# Side-chain changes in a minibinder against a bacterial DUF86 protein

The target is a bacterial DUF86 domain-containing protein.

Target sequence: MKYNGVIQRKIERIAENTRRLRSLLPVTCDRLVSDFFLQGGIERTLQVSVEAMIDIANRVGSLENQPPASESYQALRMLQDLGVLKDADRYRDMIRFRNFMVHRYEHIDPEIIVAILANHLGDFDDFIKEIESYAG

Starting minibinder sequence: MSELEKLAALGVKGGFEGPDLHDDEDYNFFVELARKRGKSKEAIEAFKQIVKELREEGLVITPEQLNKVVNKRAEELRKQ

In silico complex, binder last:
Amino acid sequence: MKYNGVIQRKIERIAENTRRLRSLLPVTCDRLVSDFFLQGGIERTLQVSVEAMIDIANRVGSLENQPPASESYQALRMLQDLGVLKDADRYRDMIRFRNFMVHRYEHIDPEIIVAILANHLGDFDDFIKEIESYAG
Amino acid sequence: MSELEKLAALGVKGGFEGPDLHDDEDYNFFVELARKRGKSKEAIEAFKQIVKELREEGLVITPEQLNKVVNKRAEELRKQ
Repeated sequence: MKYNGVIQRKIERIAENTRRLRSLLPVTCDRLVSDFFLQGGIERTLQVSVEAMIDIANRVGSLENQPPASESYQALRMLQDLGVLKDADRYRDMIRFRNFMVHRYEHIDPEIIVAILANHLGDFDDFIKEIESYAG
Repeated sequence: MSELEKLAALGVKGGFEGPDLHDDEDYNFFVELARKRGKSKEAIEAFKQIVKELREEGLVITPEQLNKVVNKRAEELRKQ
């Protein structure tokens, strides 16, 4: 194993969170609007999972003797330049969504959450696979 | 057996529990979320009271159960 136990624990957290989110599917906008704590729980779970992705990217960069990234997407692009990720752009929407959640809690369109759950949970799986393939 | 204990016993069966309300970061996330999304002061106070009670009893309830108990407590607080 090229990487340490901290990265492995973050991978396991992302994988478990992805499984938990998939157990909710399908999710409708009406269900999210009517259940404040369900919607908030989904938002928090997505946020911490994307943050774990970014943390993994920064740790991999550090282990590969790279200077610290100045922002979250740059961390993923750094891994692309190193050959760890084939295409950092596939993860751009998840980074944008996490940034959106952190800065704009007052109004998040539930259609955005439904679309993320329907179309982007595979991004977590693919990120994990790329990290594990490089390490191994 | 308290009402929260009875709800917790009906419990989560392999479903989504949401973030851990026994964790201060997740608790603070929900307090701030409620404030930013315009929940009433009674709803926010009700949430804080319910989480305190859940922590004191070591209990976990579903988001749906949490919505019910918070709404009920908020209504009781409005009548004061």

The structures and binding effects here, however plausible, are computed predictions rather than measurements.

## The binder's loop and second helix

The first mutant changes the binder's Pro19 to Ser, and its predicted affinity comes out far behind the starting design's. Both side chains only graze the target, but the binder's nearby Phe16 loses its packing against target Arg20, Leu24 and Leu38. Proline's rigid ring probably helps hold this loop in shape.

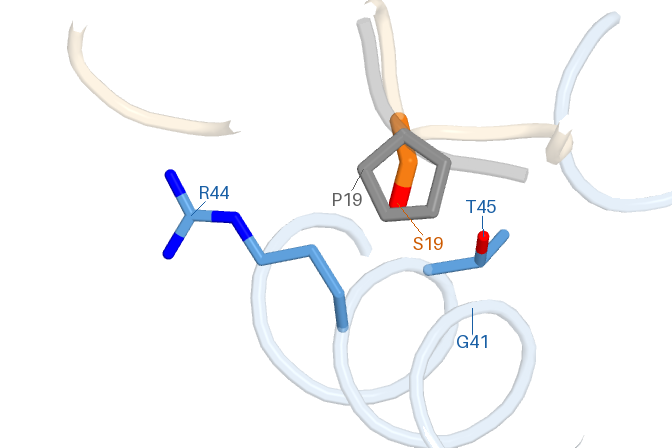
Pro19 to Ser beside target Gly41, Arg44 and Thr45, with the old side chain gray, the new one orange and target residues blue. Here and below, any dashes link polar atoms that lie close in one sampled model; the description keeps to bonds found in a majority of the models.

Where Phe16 goes to Asp, Lys39 to Ala and Pro63 to Leu, predicted affinity drops sharply. Phe16 lies on a largely hydrophobic target patch formed by Arg20, Leu24, Leu38, Gly41 and Ile42, whereas Asp ends up near the like-charged target Glu16. Ala39 gives up target Phe36, and Leu63 keeps target Phe37 but loses Leu38. Any of these could contribute.

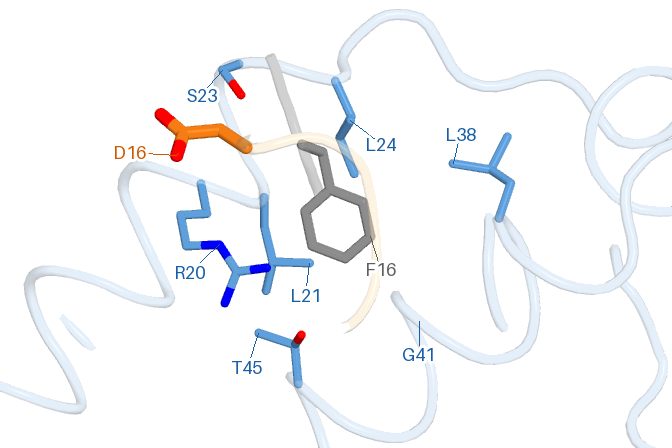
Phe16 to Asp, with target Arg20, Leu24, Leu38 and Gly41.

After Phe29 to Gly in the second helix, the binder is predicted to hold on far more loosely than the best design so far, still the starting one. The ring rests on target Gly40 and Arg44, and without it no reliable binding pose emerges. Glycine removes that packing surface and may also weaken the helix.

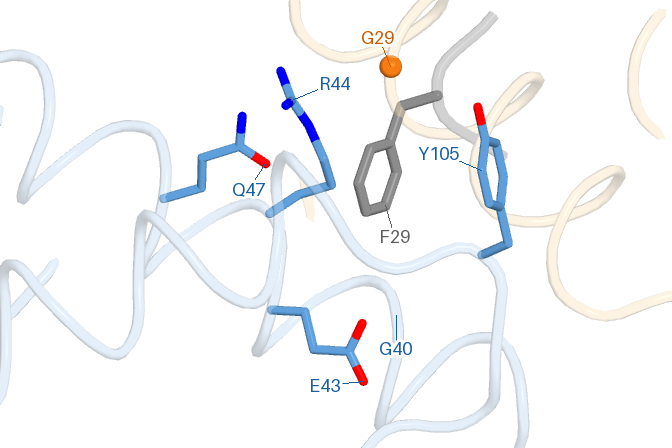
Phe29 to Gly, with target Gly40, Glu43 and Arg44.

For Phe16 to Leu, the predicted effect on binding is a clear decrease. Leucine leaves the patch that the ring covers and only brushes target Arg20, so hydrophobicity alone seems insufficient here.

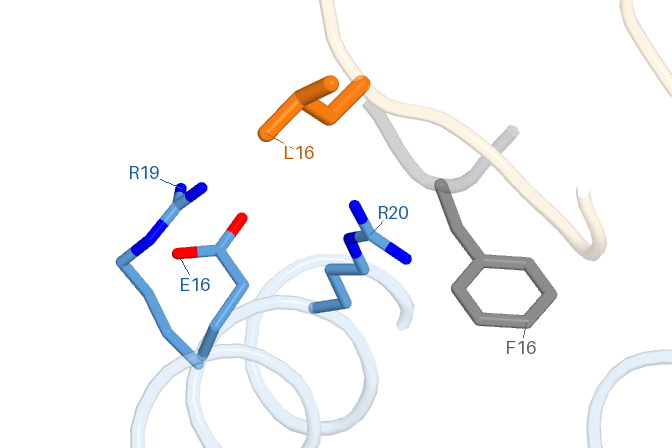
Phe16 to Leu near target Glu16, Arg19 and Arg20, with the old binder laid onto the new pose.

The Phe16 to Tyr mutant comes out about even with the best design so far in predicted affinity. Tyrosine keeps most of the packing and adds hydrogen bonds to target Thr45 and the backbone of Gly41. However, it loses target Ile42, and the binder's Asn67 stops hydrogen bonding to target Asp35. An aromatic ring appears to be what matters, and Phe16 stays.

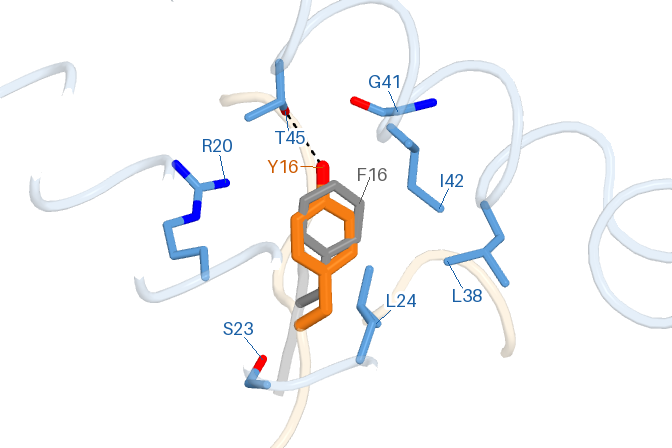
Phe16 to Tyr, with target Arg20, Leu24, Leu38, Gly41 and Thr45.

With Phe16 to Val, Leu33 to Met and Arg37 to Glu, modelled affinity falls steeply. Valine hardly reaches target Leu24. Met33 extends from target Phe36 to Tyr105, Glu106 and His107, while Glu37 trades arginine's salt bridge with target Glu43 for a hydrogen bond to the His107 backbone. The new contacts apparently cannot offset the lost ring and charge pair.

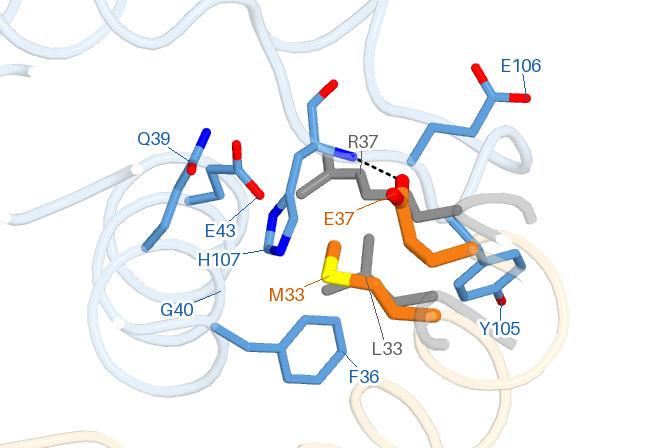
Arg37 to Glu and Leu33 to Met, with target Phe36, Glu43, Tyr105 and His107.

After Phe29 to Met, Leu33 to Lys and Lys36 to Met, the predicted grip is much looser, and the complex has no dependable pose. The original side chains line the second helix, meeting target Gly40 and Arg44, Phe36, and Tyr105 respectively. Losing a ring and putting a charge beside target Phe36 are both plausible causes.

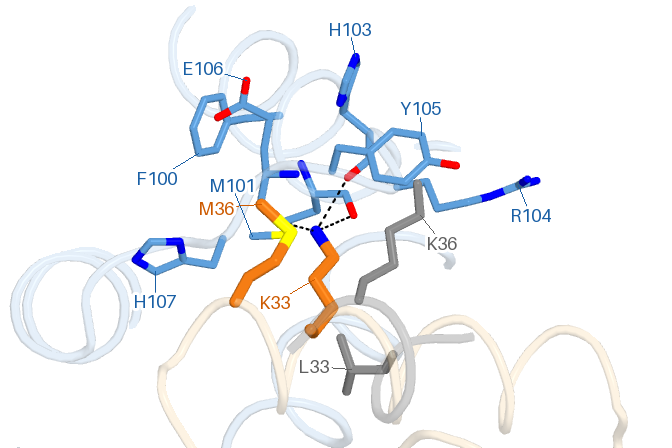
Leu33 to Lys and Lys36 to Met, with target Arg104, Tyr105, Glu106 and His107.

## Around the target's Phe37 and Gly40

Changing Phe30 to Gln, Leu66 to Gln and Asn67 to Trp gives a clear decrease in predicted binding. Both glutamines still touch target Phe37, but polar amides probably suit its ring less than the hydrocarbon they replace. In the fourth helix, Trp67 gains target Phe36 and gives up asparagine's hydrogen bond to target Asp35.

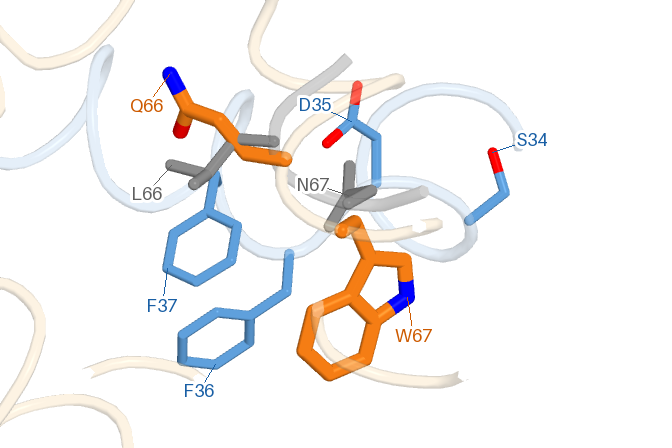
Asn67 to Trp and Leu66 to Gln, with target Asp35, Phe36 and Phe37.

Phe29 to Met alone puts predicted affinity far behind the best design so far. Methionine keeps target Arg44 and reaches Tyr105, but leaves Gly40. A glycine exposes a flat stretch of helix backbone, which a ring likely covers better than a flexible chain. This change could be enough to explain the earlier triple mutant containing it.

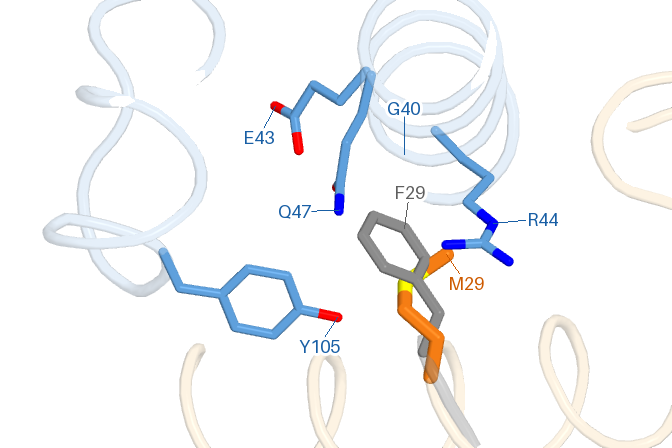
Phe29 to Met, with target Gly40, Arg44 and Tyr105.

Where Arg37 becomes Tyr, Pro63 becomes Trp and Val70 becomes Phe, computed affinity slides a long way. Tyr37 hydrogen bonds to target Gln39 and Glu43 but cannot replace the salt bridge. Trp63 and Phe70 both meet target Phe37, as their smaller predecessors do, while the binder's Asn67 loses it and Phe29 leaves target Gly40. Crowding is one possible explanation.

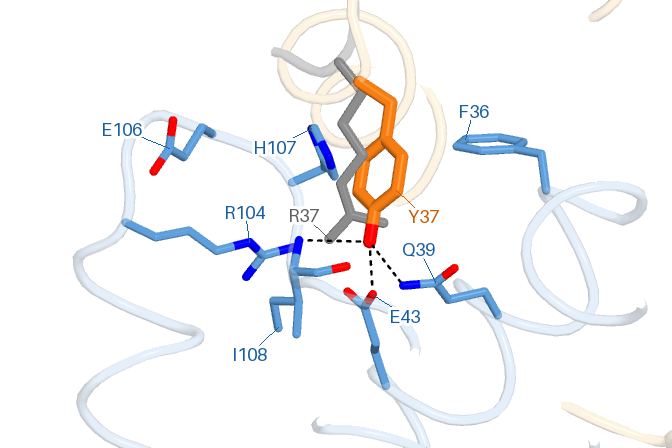
Arg37 to Tyr, with target Phe36, Gln39, Glu43 and His107.

After Glu17 to His, Pro19 to Ile and Phe30 to Leu, the binder is expected to hold on much more weakly, and no trustworthy pose is found. The two original loop residues only skim target Arg20 and Gly41, whereas Phe30 sits against target Phe37 and Gly40. Given the Ser19 result, the missing proline is a suspect.

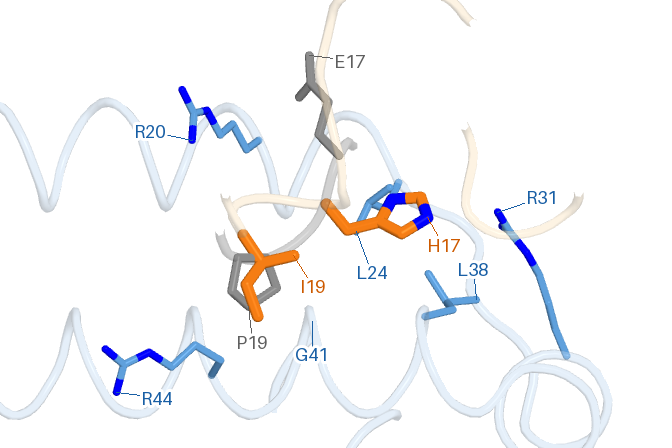
Glu17 to His and Pro19 to Ile, with target Arg20, Gly41 and Arg44.

For Pro63 to Phe in the fourth helix, the predicted effect is a clear increase in binding. The ring keeps target Phe37 and reaches Gly41 in place of Leu38, plausibly covering more of the exposed helix. Elsewhere, the binder's Glu17 gains a salt bridge with target Arg20, although Glu25 loses one with target Arg44 and Phe29 shifts off target Gly40. This mutant becomes the best design so far.

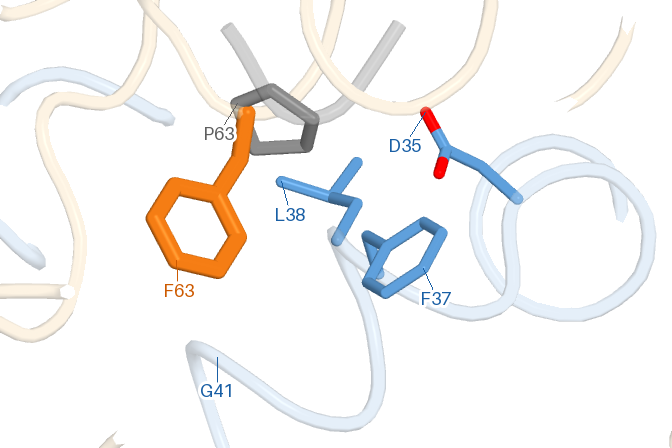
Pro63 to Phe, with target Asp35, Phe37, Leu38 and Gly41.

Adding Leu10 to Gln, Asp26 to Asn and Phe29 to Trp brings predicted affinity out clearly ahead of the Phe63 design. The larger Trp29 ring spans target Gly40, Glu43 and Arg44 and hydrogen bonds to Gln47. Asn26 holds target Arg44 by a hydrogen bond instead of a salt bridge, and position 10 makes no lasting contact either way. Tryptophan is an attractive explanation, but no mutant isolates it. All three changes are carried forward.

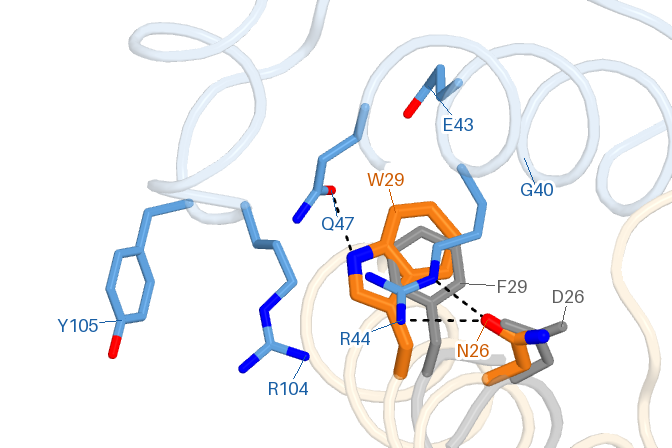
Phe29 to Trp and Asp26 to Asn, with target Gly40, Glu43, Arg44 and Gln47.

Where Phe30 then goes to Leu, predicted affinity is roughly preserved. Leucine keeps target Gly40 but loses Phe37, Gly41 and Arg44, and the binder's Phe63 and Leu66 also come off target Phe37. The contacts do not explain why this costs so little. The best design so far keeps Phe30.

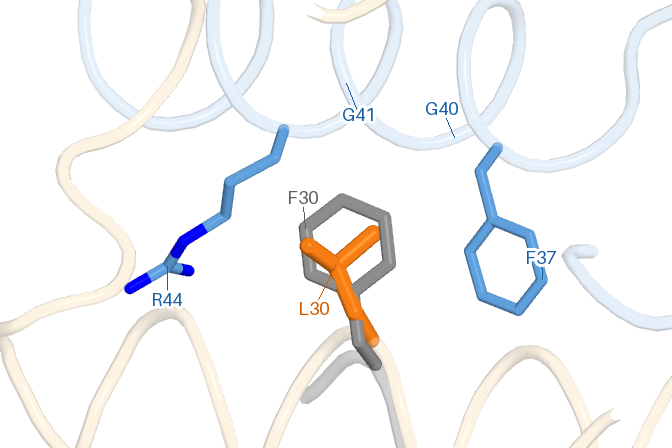
Phe30 to Leu, with target Phe37, Gly40, Gly41 and Arg44.

## The target's Arg20 patch and Arg44 face

After Phe16 to Met, with Asn26 back to Asp and Trp29 back to Phe, the modelled hold is clearly looser than that of the best design so far. Of the ring's broad patch, Met16 retains only target Leu24. Phe29 lacks tryptophan's contacts with target Glu43 and Gln47. The binder's Asp26 and Glu25 both form salt bridges with target Arg44, which apparently do not compensate.

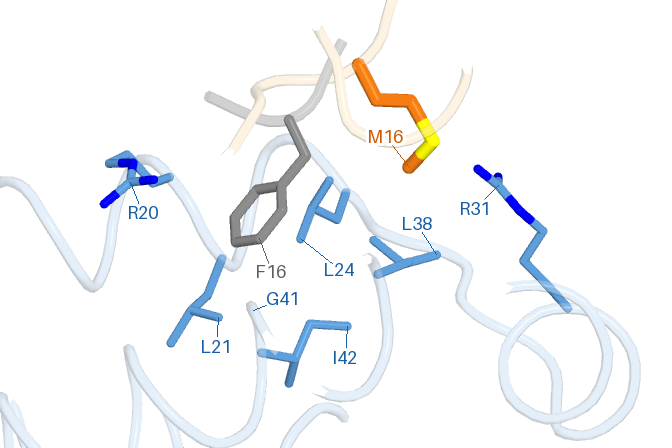
Phe16 to Met, with target Arg20, Leu21, Leu24, Leu38 and Ile42.

Phe16 to Glu on its own produces a clear decrease in predicted binding. Glutamate finds a salt bridge with target Arg19 but abandons the hydrophobic patch, and the binder's Glu17 loses target Arg20. An exposed charge pair is probably a poor trade for a well-packed ring.

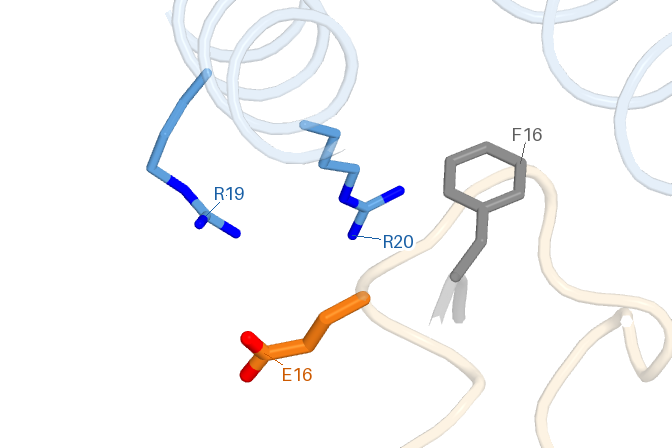
Phe16 to Glu near target Arg19 and Arg20, with the old binder laid onto the new pose.

With Gly18 to Gln, Trp29 to Tyr and Ala34 to Val, predicted affinity comes out far behind the best design so far. Gln18 loses glycine's backbone hydrogen bond to target Arg20, perhaps because the loop needs a conformation that favors glycine. Tyr29 keeps target Gly40 and Arg44 and hydrogen bonds to the Gly40 backbone, but loses Glu43 and Gln47. Val34 touches target Phe37 as well as Phe36. The individual effects cannot be separated.

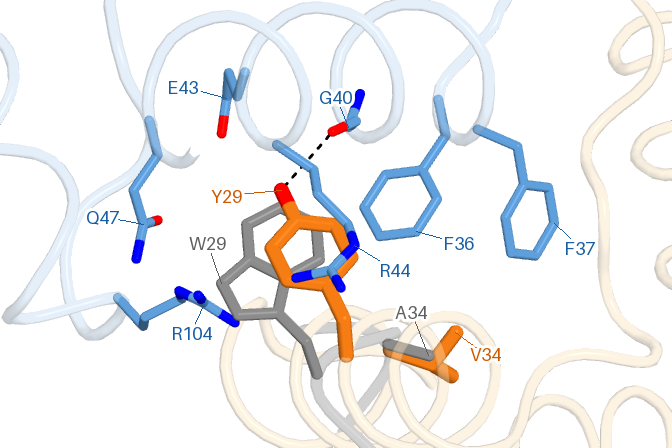
Trp29 to Tyr and Ala34 to Val, with target Phe36, Phe37, Gly40, Arg44 and Gln47.

## The whole interface

The best design overall combines Leu10 to Gln, Asp26 to Asn, Phe29 to Trp and Pro63 to Phe. It is predicted to bind far better than the starting design, with a confidently modelled interface.

Its sequence: MSELEKLAAQGVKGGFEGPDLHDDENYNWFVELARKRGKSKEAIEAFKQIVKELREEGLVITFEQLNKVVNKRAEELRKQ

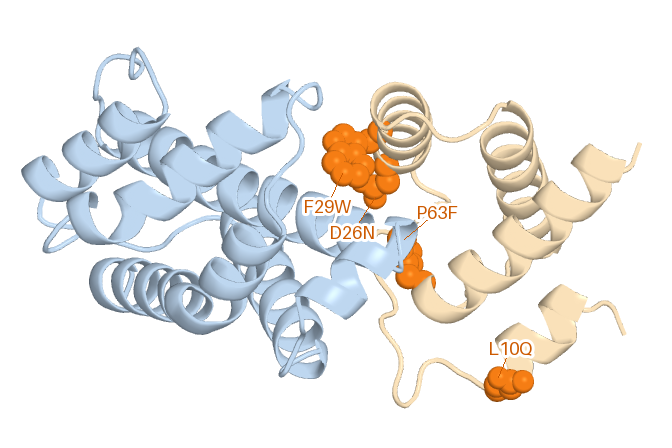
The whole complex, with the target pale blue, the binder pale orange and side chains that differ from the start as orange spheres.

The predictions favor aromatic rings along the target helix bearing Phe37, Gly40, Gly41 and Arg44. Binder position 16 suits Phe or Tyr, lying across target Arg20, Leu24 and Leu38. Position 29 also needs a ring, and the best design uses Trp, which reaches target Gln47, alongside Asn26. Position 63 prefers Phe to Pro, while position 30 accepts Phe or Leu.

The predictions also favor keeping the binder's Pro19 and, less certainly, Gly18, the salt bridge from Arg37 to target Glu43, and nonpolar side chains around target Phe36 and Phe37. They argue against aliphatic or acidic residues at position 16, Gly or Met at 29, and giving up ring packing for an extra salt bridge.